# A nanobody against the PKD domain of polycystin-1-like protein 1

The PKD domain of human polycystin-1-like protein 1 poses a mixed chemical problem. At this site, hydrophobic side chains lie beside carboxylates on a β-sheet face, and a nearby loop and strand expose polar backbone. A binder has to cover the greasy parts while finding partners for the polar groups it buries.

Target: VANRLTSPSSALVNASVAFECWINFGTDVAYLWDFGDGTVSLGSSSSSHVYSREGEFTVEVLAFNNVSASTLRQQLFIVCEP

Starting nanobody: QVQLVESGGGLVQPGGSLRLSCAASGFSIRDDSMIWVRQAPGKGPEWIAYISFNGGTYRDDSTKGRFTISRDNAKNTLYLQMTSLKPEDTALYYCARVTDEIINFDYRGPGTQVTVSS

Computed backbone of the complex, before any changes:
């Protein structure tokens, strides 16, 4: 099974968005999340984030341990309620 | 062809500063995530700084804020600003592009040598 980053393809402004990263390597893996809106945080393989403005964002997660690293990206659209 | 060329290393006394450069070709550095890694003699590789394609940066706590990663998109060049250097910072420093492929930190490119000695 390949490495993957999952999220909704879209969400509302001010809603909590759930992300999950699955990787096929190693132990002691750390995750650095860049949510594309200026927020960067160290976390776990699961993370959530709230976007305060509409737009298209690209989320990137860096999964790494002492011997390996990989990044995964996902785009999502944040929209105002119709 | 993707190519990364490091420079800026050298011999420096403890407490000194250096700025390392990583000139990239074959791809645009503005669109990729980049990392600095170092490897001291007889030790395994150690990542030390990361910049995401979004421009977010992170650095390992072990450097205690002494190292700063940045890039100049116009020059297609990645930088590592090092201050308050200590003898334990002596290592071969190299940069890497981080992708969805797994990067093994044991991979050895040419790098640039930093030696901190009185």
């Amino acid at each position: 099974v390949a490495n993957r980053l999952t999220s909704p393809s879209s969400a509302l402004v001010n809603a909590s968005v759930a992300f999950e990263c699955w990787i096929n390597f190693g132990t002691d893996v750390a995750y650095l999340w860049d949510f594309g809106d200026g927020t960067v945080s160290l976390g776990s393989s699961s993370s959530s984030h709230v976007y305060s403005r509409e737009g298209e964002f690209t989320v990137e997660v860096l999964a790494f341990n002492n011997v390996s690293a990989s990044t995964l990206r996902q785009q999502l659209f944040i929209v105002c309620e119709p | 062809q993707v190519q990364l060329v490091e420079s800026g290393g050298g011999l420096v006394q403890p407490g000194g500063s250096l700025r390392l450069s990583c000139a990239a070709s074959g791809f645009s550095i503005r669109d990729d995530s980049m990392i600095w890694v170092r490897q001291a003699p007889g030790k395994g590789p150690e990542w030390i700084a990361y910049i995401s394609f979004n421009g977010g940066t992170y650095r390992d706590d072990s450097t205690k804020g002494r190292f700063t990663i940045s890039r100049d998109n116009a020059k297609n060049t990645l930088y590592l600003q090092m201050t308050s250097l200590k003898p334990e910072d002596t290592a071969l420093y190299y940069c890497a592009r981080v992708t969805d492929e797994i990067i093994n930190f044991d991979y050895r490119g040419p790098g640039t040598q930093v030696t901190v000695s009185s």

All structures and outcomes here are computed, not measured. Numbering runs sequentially along each chain, without an antibody scheme.

In the starting model, the nanobody's CDR2 and framework W47 cover target L32, L62 and F64, while CDR1 and CDR2 hydrogen-bond to target D34, E60 and R73. CDR3 runs along target N66 to T71. Each round modifies the template, meaning the best design so far.

## CDR3 along the target's strand and loop

Round 1 makes Y58F, D100N and I102P: no predicted change in binding, so the template stays. In CDR2, F58 rests on target L32 as the tyrosine does. In CDR3, N100 keeps the backbone bonds to target S70 and T71, and P102 still meets target F25. Binder I103 picks up contacts with target S68 and A69, to no evident net benefit.

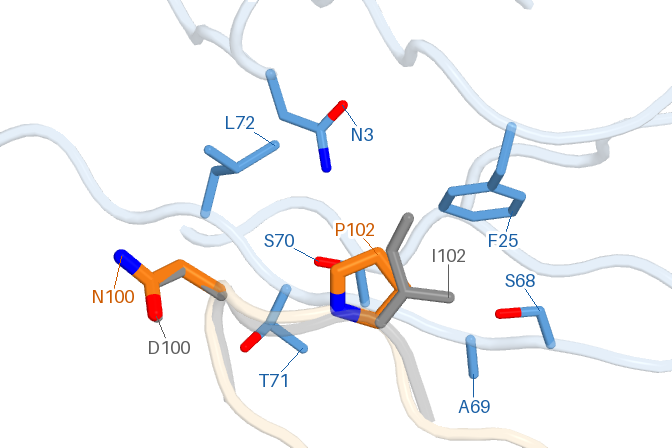
I102P and D100N near target F25, S70 and T71, with old side chains gray, new ones orange and target residues blue. These views use one predicted model apiece and draw its polar contacts as dashes; the description keeps to bonds found in a majority of the models.

Round 2 tries F105Y, and predicted binding holds steady versus the template. Binder F105 lies against target N66 through A69 and pairs its backbone with target V67. Tyrosine bonds to the backbone of target N65 but gives up that pairing and some packing, apparently an even trade. It is not kept.

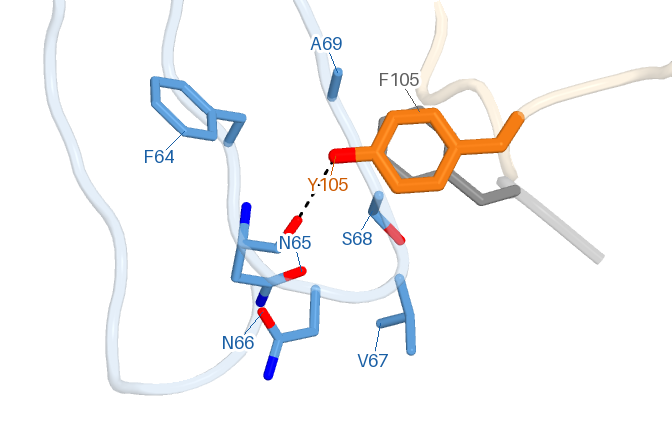
F105Y beside target F64 through A69.

The N104D variant of round 3 is modelled as neither stronger nor weaker. Binder N104 only grazes target V67, whereas aspartate hydrogen-bonds to target S68. Elsewhere, binder Y58 gains packing on target L42 and binder N54 loses its bond to target D34. The template is unchanged.

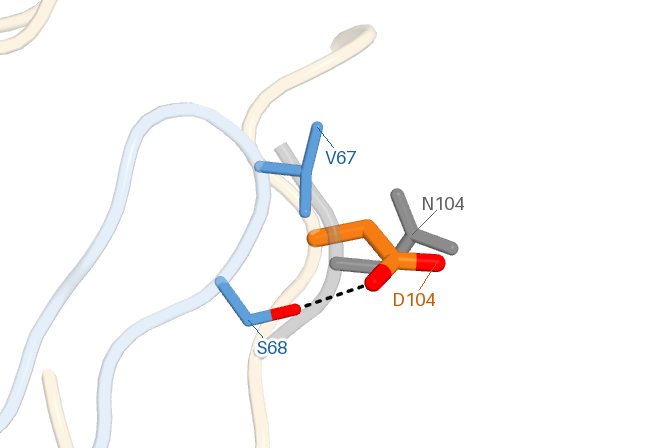
N104D beside target V67 and S68.

In round 4, I103M is expected to raise affinity, and it enters the template. Both residues make the same backbone-to-backbone bond with target A69, so the contacts do not explain the gain.

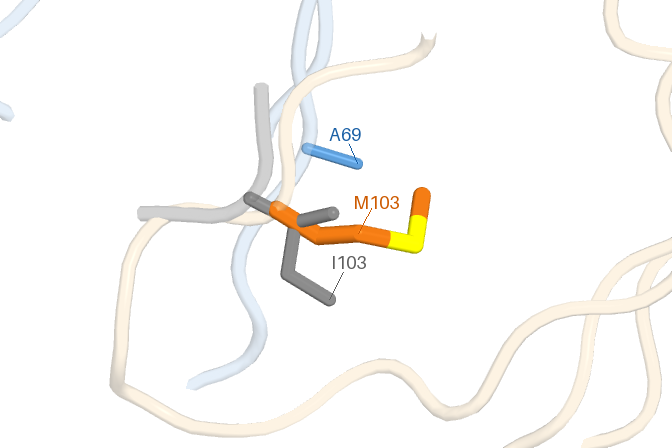
I103M beside target A69.

## The acidic patch and the CDR3 strand

Round 5 combines S33K, G56K and T99L: a far worse binder by prediction, and discarded. In the template, S33 of CDR1 bonds to target E60, G56 of CDR2 skims target D34 and V40, and the T99 backbone bonds to target S70 and T71. The variant cannot be placed reliably. Lysines near carboxylates sound attractive, but these may be too long for spaces that hold serine and glycine. No single replacement can be blamed.

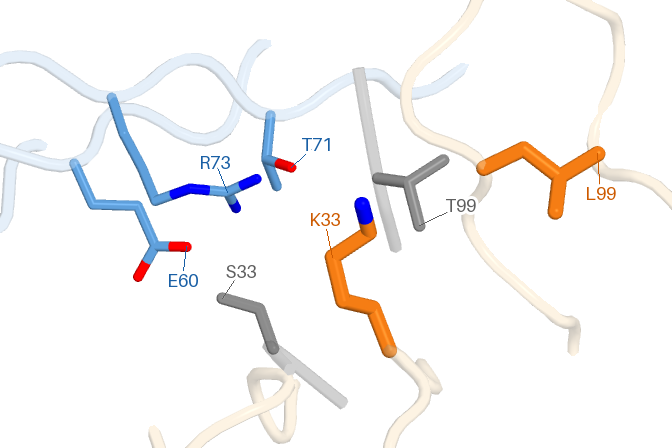
S33K and T99L with target E60, T71 and R73.

Round 6 repeats N104D, now next to M103, and computed binding stays level with the template. This time both side chains merely brush target V67 and S68. Binder D32 gains a salt bridge to target R73 and binder N54 meets target G36, without noticeable effect. N104 stays.

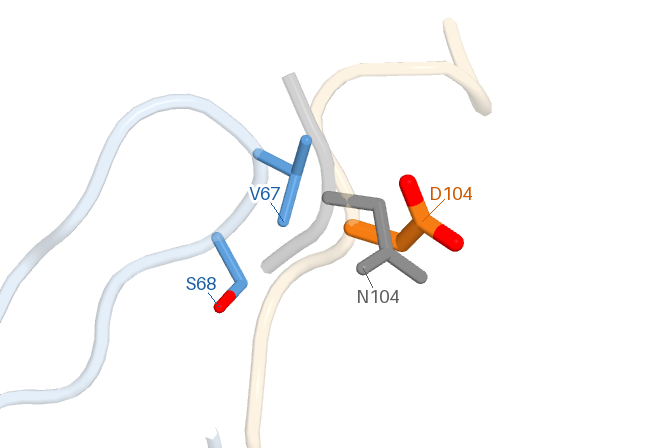
N104D with target V67 and S68.

## The end of CDR3 and the target's loop

The F105H variant of round 7 is predicted to be much the weaker binder, and is dropped. Phenylalanine covers target N66 through A69, whereas histidine yields no dependable pose. Since tyrosine is tolerated, I infer that the smaller, more polar imidazole offers this loop too little nonpolar surface.

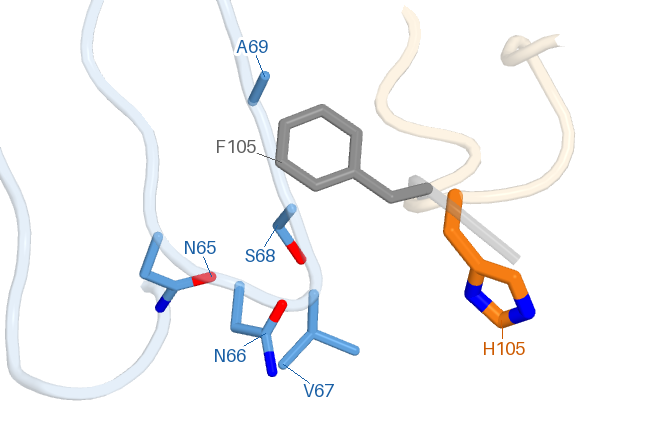
F105H with target N65 through A69.

In round 8, T99S, E101N and F105S together are expected to lower affinity, so the template stands. S105 has no stable hold on the target, S99 bonds to target T71 but no longer to S70, and position 101 remains peripheral. The nanobody shifts, bringing framework P45 onto target N66 and breaking the bond from binder D31 to target R73. Losing the side chain's packing at 105 is a plausible cause, though it is not isolated here.

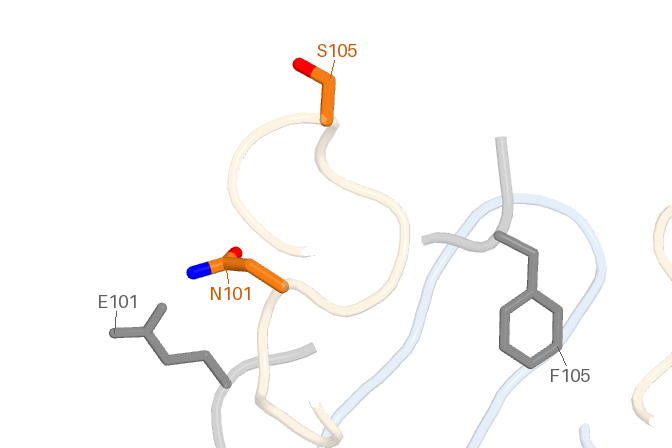
F105S and E101N, with the old binder superposed on the new pose.

Round 9 brings D100S, M103Y and F105L: a better predicted binder, and the new template. S100 keeps the backbone bond to target S70 and adds pairing with target T71, while Y103 still pairs with target A69. L105 covers less of the loop than phenylalanine, but holds target V67 and S68. The credit cannot be divided, although position 105 evidently can do without a ring in this setting.

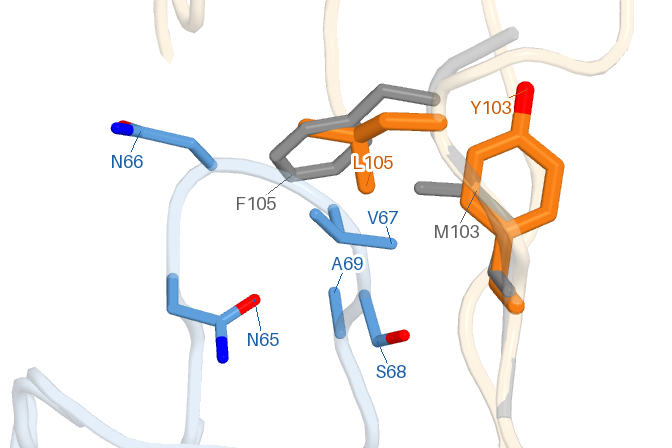
F105L and M103Y along target N65 through A69.

Round 10 makes D32S, Y103I and L105F, and modelled binding deteriorates versus the template, which is retained. Binder position 32 remains at the fringe of target R73, I103 pairs with target A69, and F105 recovers the broader loop packing. Despite gains elsewhere, binder W47 leaves target F64 and binder T99 loses a bond to target T71. Isoleucine at 103 is a suspect, given round 4, but no more than that.

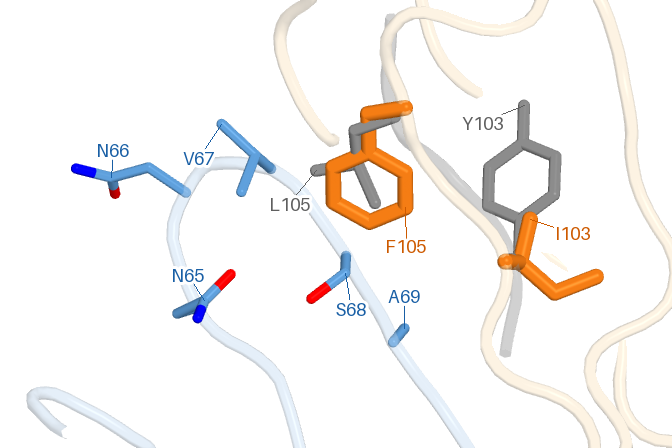
L105F and Y103I along target N65 through A69.

## CDR2 and CDR3 across the sheet

The round 11 variant, carrying N54Q, T57I and L105Y, is computed to be the stronger binder and becomes the template. In CDR2, Q54 bonds to target D34 and the backbone of target T58, just as asparagine does, and position 57 still hardly reaches target V40. The visible change is at Y105, which spans target N66 through A69, keeps the pairing with V67, and bonds to the backbone of N65 and S68. Packing plus polar bonding should suit such a loop, but round 2 cautions against crediting tyrosine alone.

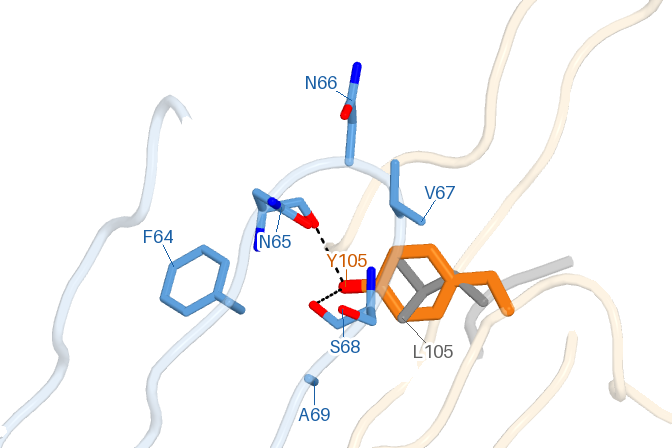
L105Y against target F64 through A69.

In round 12, V98L is expected to lower affinity slightly, and valine stays. Binder V98, in CDR3, nestles against target A69, S70 and T71, with a backbone bond to T71. Leucine retains only packing on T71, and binder W47 and Y58 lose touch with target F64 and V40, respectively. The longer side chain may prop the surfaces apart.

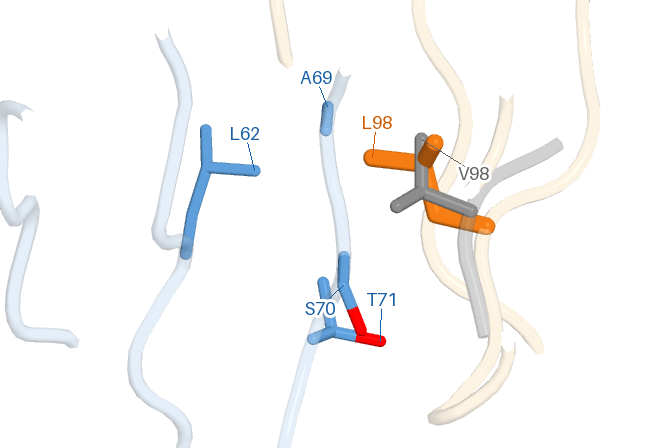
V98L among target L62, A69, S70 and T71.

Round 13 is the reversion Q54N: a worse binder in the prediction, and not adopted. Either amide bonds to target D34 and the backbone of target T58, so the contacts offer no explanation. Glutamine's extra methylene may allow easier geometry. Whatever the reason, this isolates Q54 as a contributor in this template.

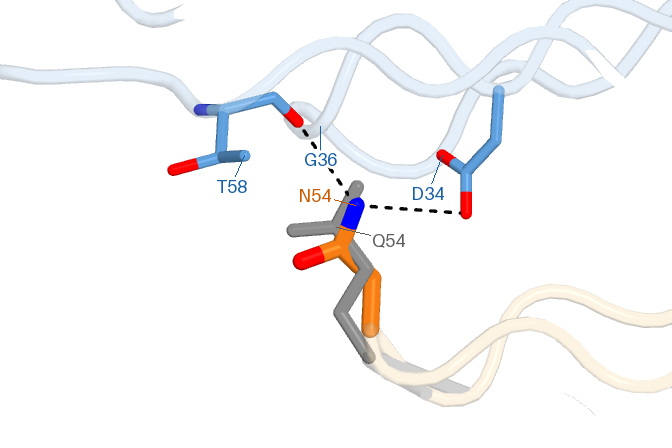
Q54N near target D34, G36 and T58.

Round 14 combines Q54N, S100D and Y103I, and predicted binding falls far below the template's. The replaced residues keep their hydrogen bonds, and I103 adds packing on target A69. New polar contacts appear, including a salt bridge from binder D32 to target R73, but binder W47 comes off target L62 and F64, and binder F53 stops packing against target E60. The added bonds seem not to repay the lost packing. The drop exceeds that from Q54N alone, suggesting a further cost at 100, 103 or both.

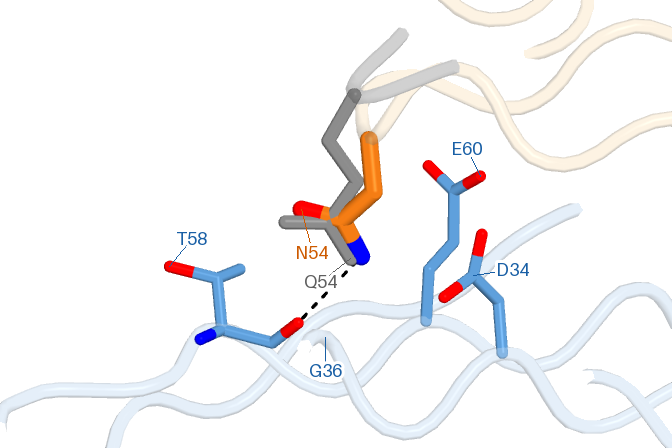
Q54N with target D34, G36, T58 and E60.

## What the interface asks of a binder

The best design is that of round 11. It differs from the start by N54Q, T57I, D100S, I103Y and F105Y, and is predicted to bind far better, with a confidently modelled interface.

Final nanobody: QVQLVESGGGLVQPGGSLRLSCAASGFSIRDDSMIWVRQAPGKGPEWIAYISFQGGIYRDDSTKGRFTISRDNAKNTLYLQMTSLKPEDTALYYCARVTSEIYNYDYRGPGTQVTVSS

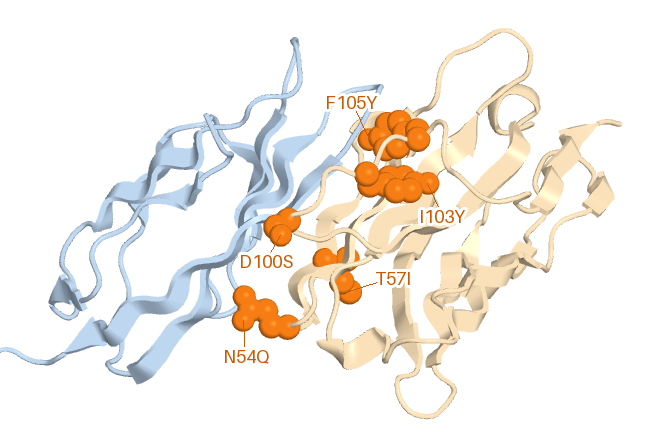
The final complex, with the target pale blue, the binder pale orange and side chains that differ from the start as orange spheres.

The predictions favor a CDR3 whose backbone, at 98 to 100, 103 and 105, bonds along target V67 to T71. Its side chains matter too. Valine is slightly preferred to leucine at 98. At 103, methionine outperforms isoleucine, and tyrosine does well in combination. Position 105 wants substantial nonpolar surface, from phenylalanine, leucine or tyrosine, the last of which can also bond to the loop's backbone.

On the sheet, the favored models place binder W47, Y50 and Y58 over target L32, V40, L62 and F64, and binder F53 against target T58, E60 and R73. Target D34 and E60 are met by neutral donors: binder S33, Y50, S52 and Q54, where glutamine is preferred to asparagine.

The predictions argue against histidine at 105 and, less certainly because they came with other replacements, against serine there or lysines at 33 and 56. They also give little reason to trade aromatic packing on the sheet for extra polar contacts.